The starting design is an 85-residue helical minibinder that lays its second and third helices across the strands and neighboring loops of its target, a VOC domain-containing protein.

Target sequence: MLKLKRIDNMDIVTRDVGRLVDFYHGILGLDFFLPYAPGQSWAAIDLGNLTLYVLKTELGQPAPRRAATGAQNPPGLDSIAFEVEDLDEAMAALEGKVEWVAAQIGTWRHASGTHYRFRAFYDPDGNKLFVTEPHKVPVA

Starting binder sequence: HDDDEDAERLFRERARYLARAIEKARRRGDKTLARFAREFLAFFLRLVRRYRRGSGRERRRVLVLLSRLWRFVPHFAFRFNLRVD

The binder's Phe36, Phe40, Phe43 and Phe72 gather around the target's Trp42. Nearby, binder Leu65, Arg68 and Leu69 meet the target loop from Phe33 to Pro35. Polar contacts flank this core: binder Glu39 reaches target Ser41, and binder His75 and Arg79 reach target Asp11.

All structures and changes in binding described here are computed, and none has been measured. Each round makes swaps in the binder and is compared with the working design, the best one so far.

Round 1 combines Arg35→Ile with Phe72→Tyr. Arg35 only brushes the target's Ser41 and Lys56, while Phe72 rests against its Trp42, Tyr53 and Leu55. Predicted binding is about the same, and neither swap is kept. Tyr72 trades target Leu55 for Ala44 and hydrogen-bonds to the Val54 backbone, so there appears to be room for a hydroxyl but no clear reward.

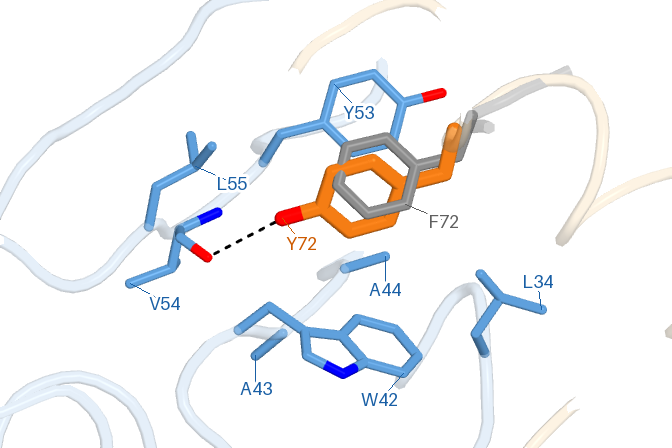
Phe72→Tyr near target Trp42, Tyr53 and Val54, with the old side chain gray, the new one orange and target residues blue. In every panel, a dashed line is a polar contact in that particular model; the description keeps to bonds found in a majority of the models.

Round 2 tries Arg35→Lys and Glu39→Asp. Glu39 lies against the target's Gln40 and Ser41, hydrogen-bonding to both the side chain and backbone of the serine. Predicted binding hardly moves, so the working design stays. The shorter Asp39 loses the packing but keeps the hydrogen bonds, which may be what counts here.

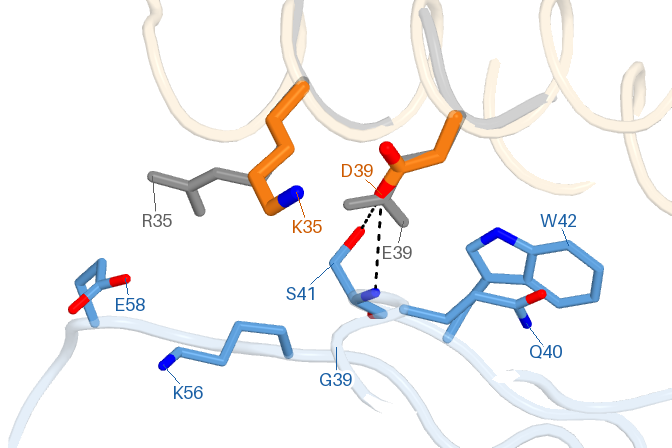
Glu39→Asp and Arg35→Lys beside target Gln40, Ser41 and Lys56.

Round 3 pairs Arg46→Tyr, at a position grazing target Gln40, with Phe72→Leu in the core. The pair leaves predicted binding unchanged and is set aside. Tyr46 finds no steady partner, while Leu72 still meets target Trp42 and Tyr53, suggesting that an aromatic ring is optional there.

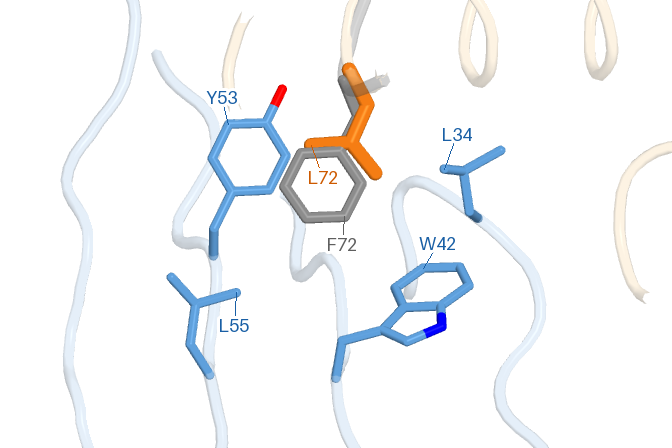
Phe72→Leu among target Leu34, Trp42, Tyr53 and Leu55.

In round 4, Arg35→Lys comes with Leu65→Tyr, replacing a leucine that leans on target Pro35. Predicted binding is similar, and nothing carries forward. Tyr65 covers the same proline, and Lys35 hydrogen-bonds to target Ser41. The proline seems content with either a ring or an aliphatic neighbor.

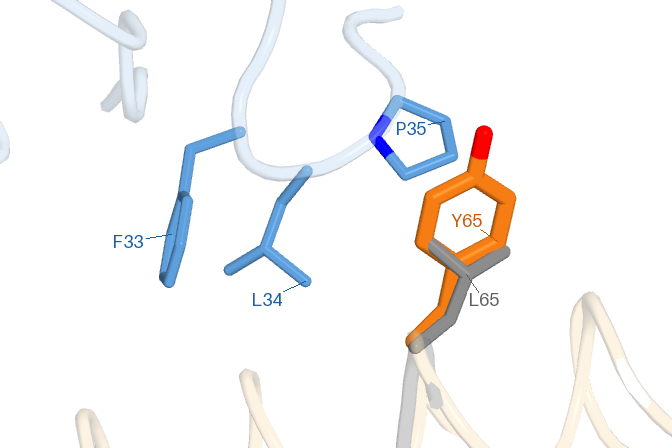
Leu65→Tyr by target Phe33, Leu34 and Pro35.

Round 5 makes Leu69→Glu and Arg79→Tyr. Leu69 touches the target's Leu34, and Arg79 forms a salt bridge with its Asp11. Predicted binding is weaker, and the pair is dropped. The variant has no reliable placement on the target, so its contacts cannot be read. Putting a charge against a leucine and losing a salt bridge are both plausible costs.

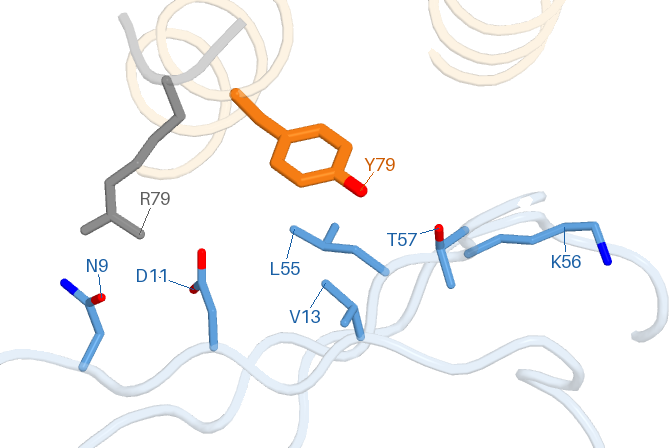
Arg79→Tyr near target Asn9, Asp11 and Val13.

Round 6 changes two neighbors of target Trp42, through Phe40→Pro and Phe72→His. The result is weaker predicted binding, with no dependable docked structure, and both are discarded. Proline may disrupt the second helix, and histidine may be too polar for the core; the round cannot separate these effects.

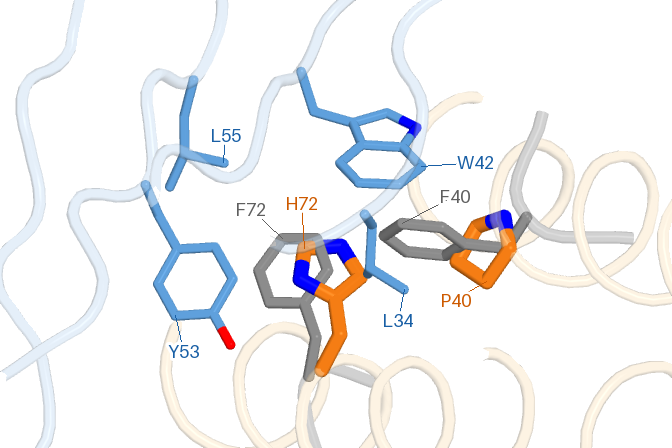
Phe72→His and Phe40→Pro around target Trp42, Tyr53 and Leu55.

Round 7 tests Phe72→Val alone, removing the ring that touches target Trp42, Tyr53 and Leu55. Predicted binding holds level, and Phe72 stays. Val72 contacts the target's Phe33, Leu34, Trp42 and Tyr53, while binder Phe76 now reaches Trp42, Tyr53 and Leu55. That neighboring ring probably compensates for the lost bulk.

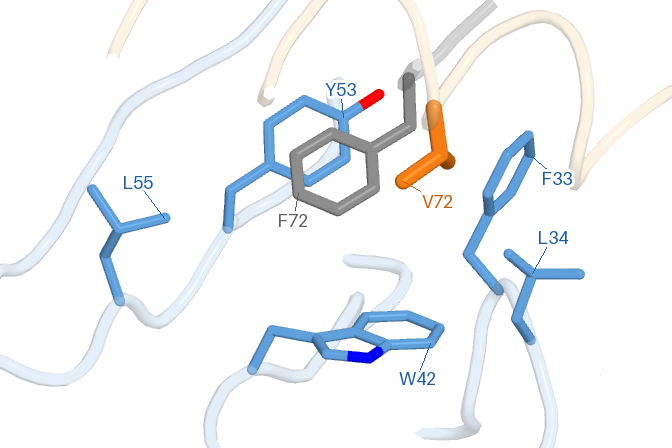
Phe72→Val with target Phe33, Leu34, Trp42 and Tyr53.

Round 8 brings Arg68→Ile and Leu69→Val. Both original residues touch target Leu34, and Arg68 also lies along Phe33 and hydrogen-bonds to its backbone. Binding is predicted to be weaker, so the swaps are abandoned. No trustworthy arrangement emerges, but isoleucine cannot make that side-chain hydrogen bond, and both replacements are shorter and β-branched, which may loosen the hold on the loop.

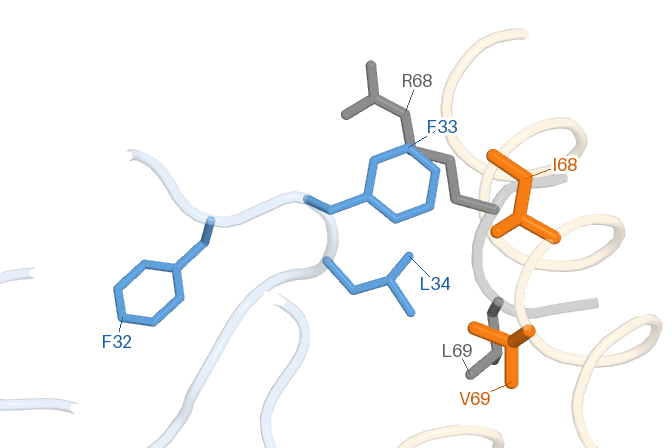
Arg68→Ile and Leu69→Val at target Phe33 and Leu34.

Round 9 joins Glu39→Asp, at the contact with target Ser41, to Phe76→Gly, where the ring only skims target Leu55. There is no clear change in predicted binding, and neither is adopted. Asp39 still hydrogen-bonds to the serine, Gly76 has no steady contact, and binder His75 loses its hydrogen bond to target Asp11. With Phe72 present, Phe76 looks dispensable.

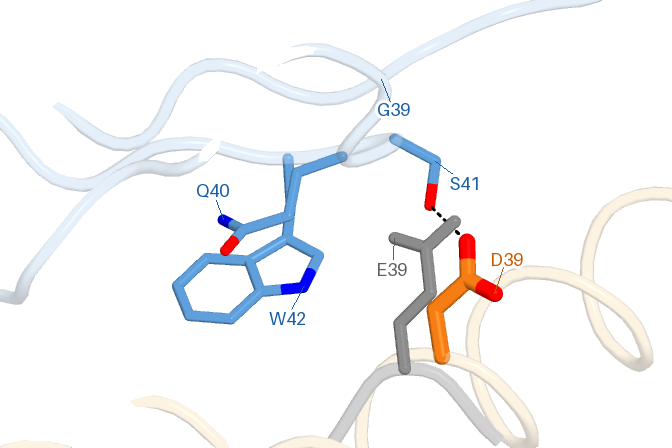
Glu39→Asp next to target Gln40 and Ser41.

Round 10 makes the single swap Phe36→Asp, replacing a ring spread over target Ser41, Trp42, Leu55 and Lys56. Predicted binding comes out about even, and the working design stands. Asp36 merely grazes the serine. Evidently a residue can touch a broad surface yet contribute little on balance.

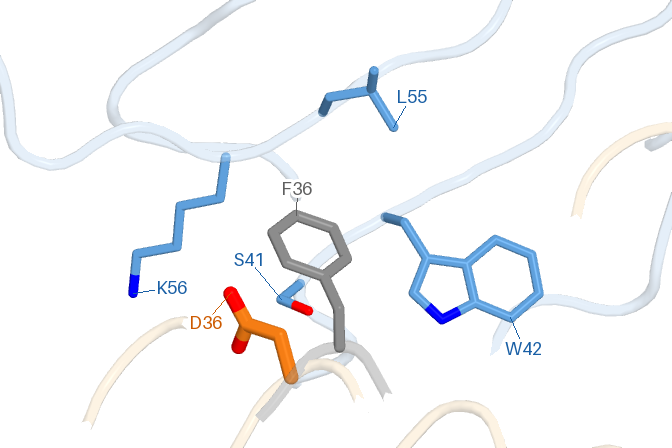
Phe36→Asp near target Ser41, Trp42, Leu55 and Lys56.

Round 11 tries Arg68→Val and Arg71→Phe. Both arginines lie against the target's Phe33, with Arg68 bonding to its backbone and Arg71 forming a salt bridge to target Asp8. Weaker predicted binding rules the pair out. The binder's position becomes uncertain, and either lost polar contact could be responsible, though the loss of Arg68 echoes round 8.

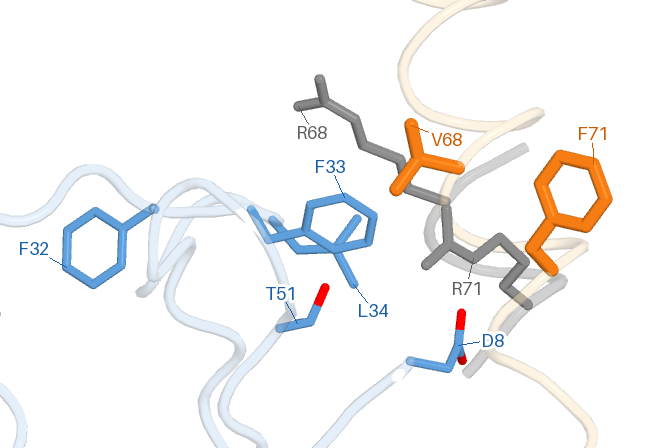
Arg68→Val and Arg71→Phe near target Asp8, Phe33 and Leu34, with the variant laid onto the earlier design's pose.

In round 12, Glu39→Arg replaces the partner of target Ser41, and Phe72→Ile replaces the ring beside target Trp42 and Tyr53. Predicted binding turns weaker, with no convincing fit, and neither survives. Since leucine and valine are tolerated at binder position 72, suspicion falls on the charge reversal at 39, although isoleucine is not cleared.

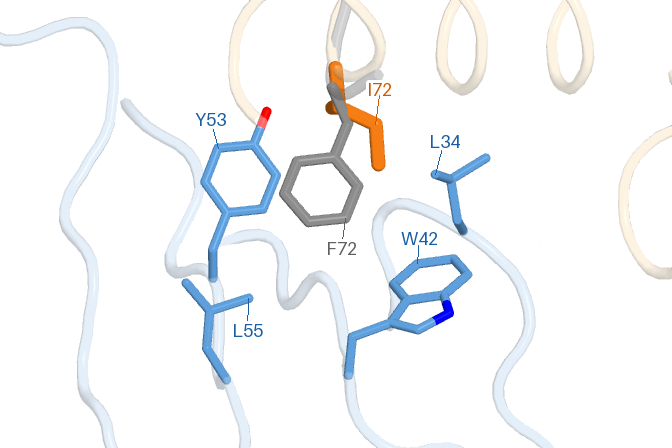
Phe72→Ile facing target Leu34, Trp42, Tyr53 and Leu55.

Round 13 combines Phe40→His and Leu69→Arg, at contacts with target Trp42 and Leu34 respectively. The variant is predicted to bind more weakly and is left behind. It settles into no reliable position. A charge beside the target's leucine is again a likely burden, but His40 may contribute.

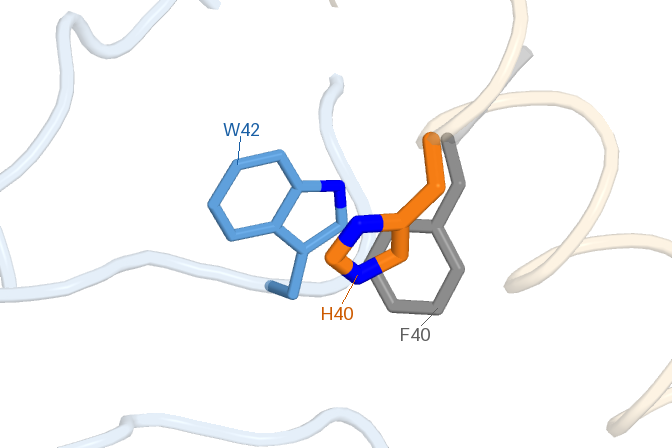
Phe40→His beside target Trp42.

Round 14 pairs Ala19→Arg, in the first helix and clear of the target, with Phe36→Ile, at the ring spanning target Ser41, Trp42, Leu55 and Lys56. Predicted binding is stronger, and both enter the working design. Ile36 packs only against Leu55, and Arg19 has no steady target contact. Elsewhere, binder Thr32 gains target Lys56, Phe72 gains Ala44, and Phe76 gains Leu55. The smaller side chain may let the helices settle better, though Arg19 could also matter.

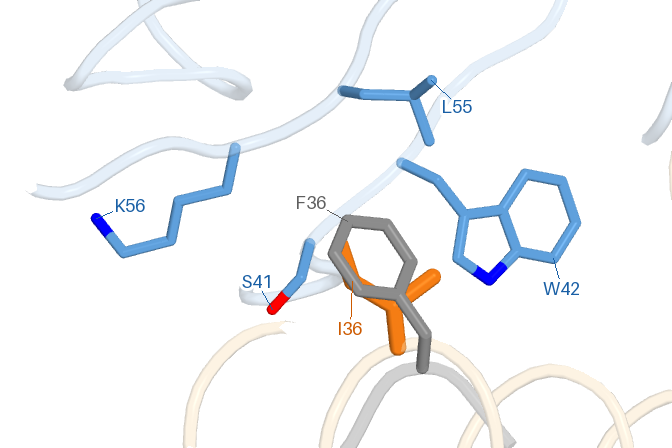
Phe36→Ile by target Ser41, Trp42, Leu55 and Lys56.

Round 15 makes Val48→Ala and Pro74→Gln, at positions with no steady target contact. The pair gives stronger predicted binding and is kept. Neither new residue engages the target, but binder Leu69 now reaches target Trp42 and His75 packs against Asp11. Meanwhile binder Arg71 lets go of target Asp8 and Phe33, and Phe43 leaves Leu34. Removing a proline may regularize the third helix, and alanine suits helices better than valine, so either could help.

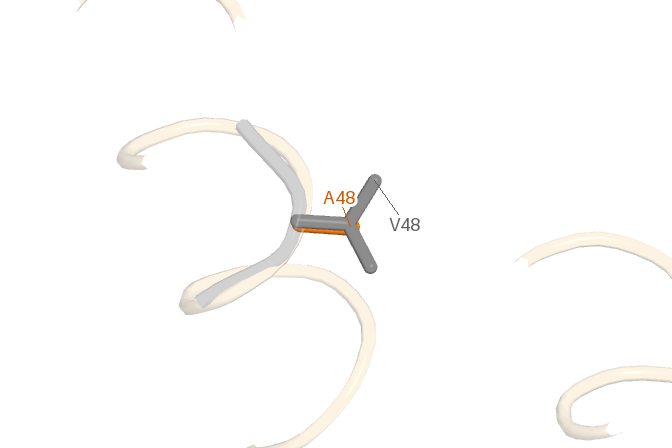
Val48→Ala, with no target residue close enough to draw.

Round 16 tries Phe40→Gln and Arg79→Lys, altering the packing on target Trp42 and the salt bridge to Asp11. Predicted binding is essentially unchanged, and the pair is not retained. Gln40 has no steady contact, and Lys79 hydrogen-bonds to target Asn9 instead. Both original contacts appear expendable here, unless the swaps offset each other.

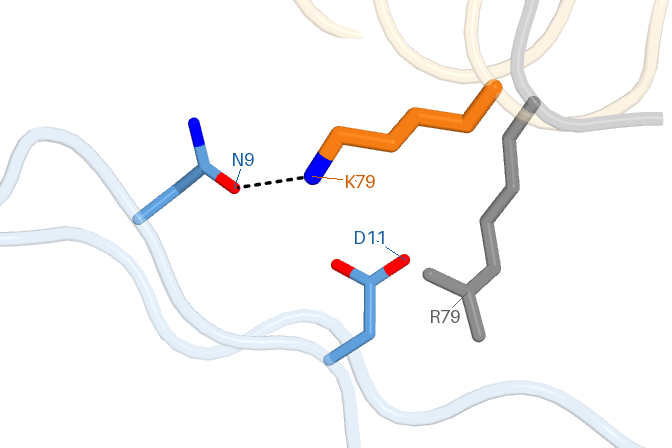
Arg79→Lys near target Asn9 and Asp11.

Round 17 tests Lys31→Arg at a second-helix position that makes no lasting contact with the target. Predicted binding stays put, and so does Lys31. The arginine also finds no partner, consistent with a conservative change outside the interface.

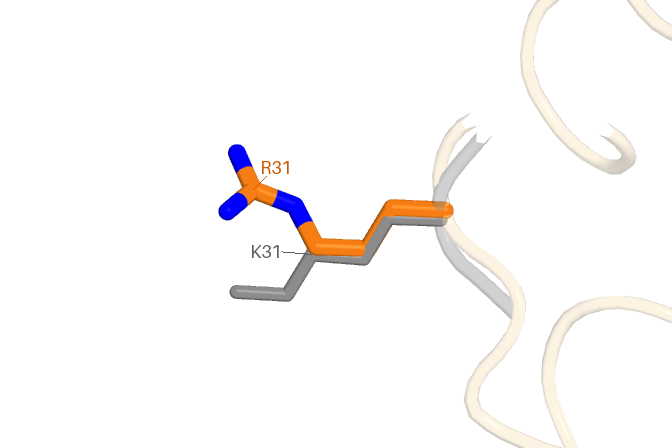
Lys31→Arg, with no target residue in drawing range.

Round 18 makes Phe78→Arg in the third helix, where the ring has no steady target contact. Stronger predicted binding earns it a place in the working design. Arg78 does not engage the target either, so contacts do not explain the gain. A charged side chain may simply suit this part of the binder better.

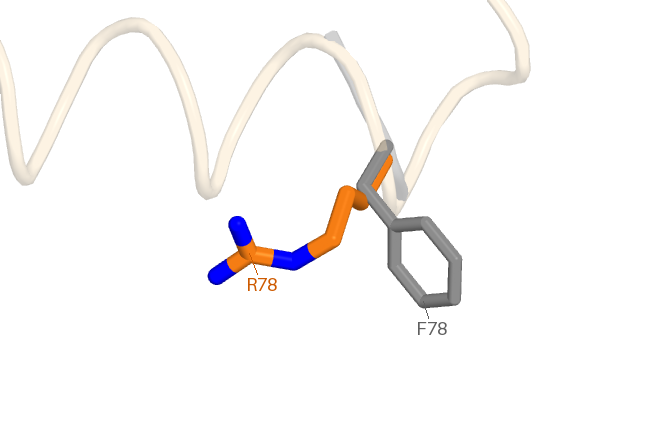
Phe78→Arg, with no target residue near enough to show.

Round 19 combines Arg79→Lys with Phe80→Tyr. Arg79 pairs with the target's Asp11, and Phe80 rests on its Leu55. Predicted binding is stronger, and both are kept. Lys79 preserves the salt bridge and packs against Asp11 and Leu55, while Tyr80 only brushes target Val13 and Leu55. Lysine may fit well by offering both a charge and a hydrocarbon stem, but it behaves differently in round 16, and the credit belongs to the pair.

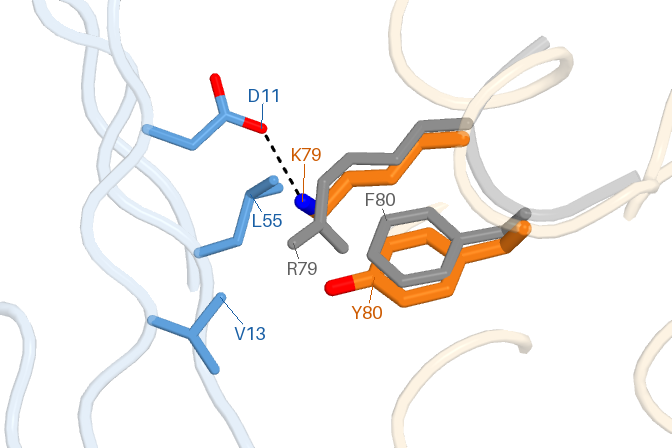
Arg79→Lys and Phe80→Tyr by target Asp11, Val13 and Leu55.

This is the best design overall, carrying Ala19→Arg, Phe36→Ile, Val48→Ala, Pro74→Gln, Phe78→Arg, Arg79→Lys and Phe80→Tyr. Its predicted binding is far stronger than at the start, and its interface is modelled with confidence.

Final binder sequence: HDDDEDAERLFRERARYLRRAIEKARRRGDKTLARIAREFLAFFLRLARRYRRGSGRERRRVLVLLSRLWRFVQHFARKYNLRVD

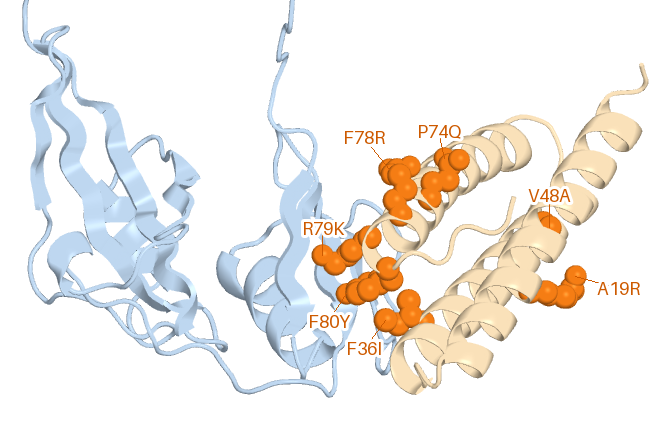
The final complex, with the target pale blue, the binder pale orange and side chains that differ from the start as orange spheres.

The predictions favor hydrophobic cover for the target's Leu34, Pro35, Trp42, Tyr53 and Leu55, supplied by binder Ile36, Phe40, Phe43, Leu65, Leu69 and Phe72. Position 72 accepts several sizes of side chain, and positions 36 and 40 need not be aromatic. Around that core, they favor Arg68 at the target's Phe33 backbone, an acidic residue at 39 for target Ser41, and His75 with a positive residue at 79 for target Asp11. Away from the target, helix-friendly residues and arginine at 78 accompany gains.

The changes to avoid are a charge or valine at binder position 69, β-branched replacements for Arg68, arginine at 39 and proline at 40. Each appears only in paired swaps with weaker predicted binding, so these are cautions whose individual costs remain unknown.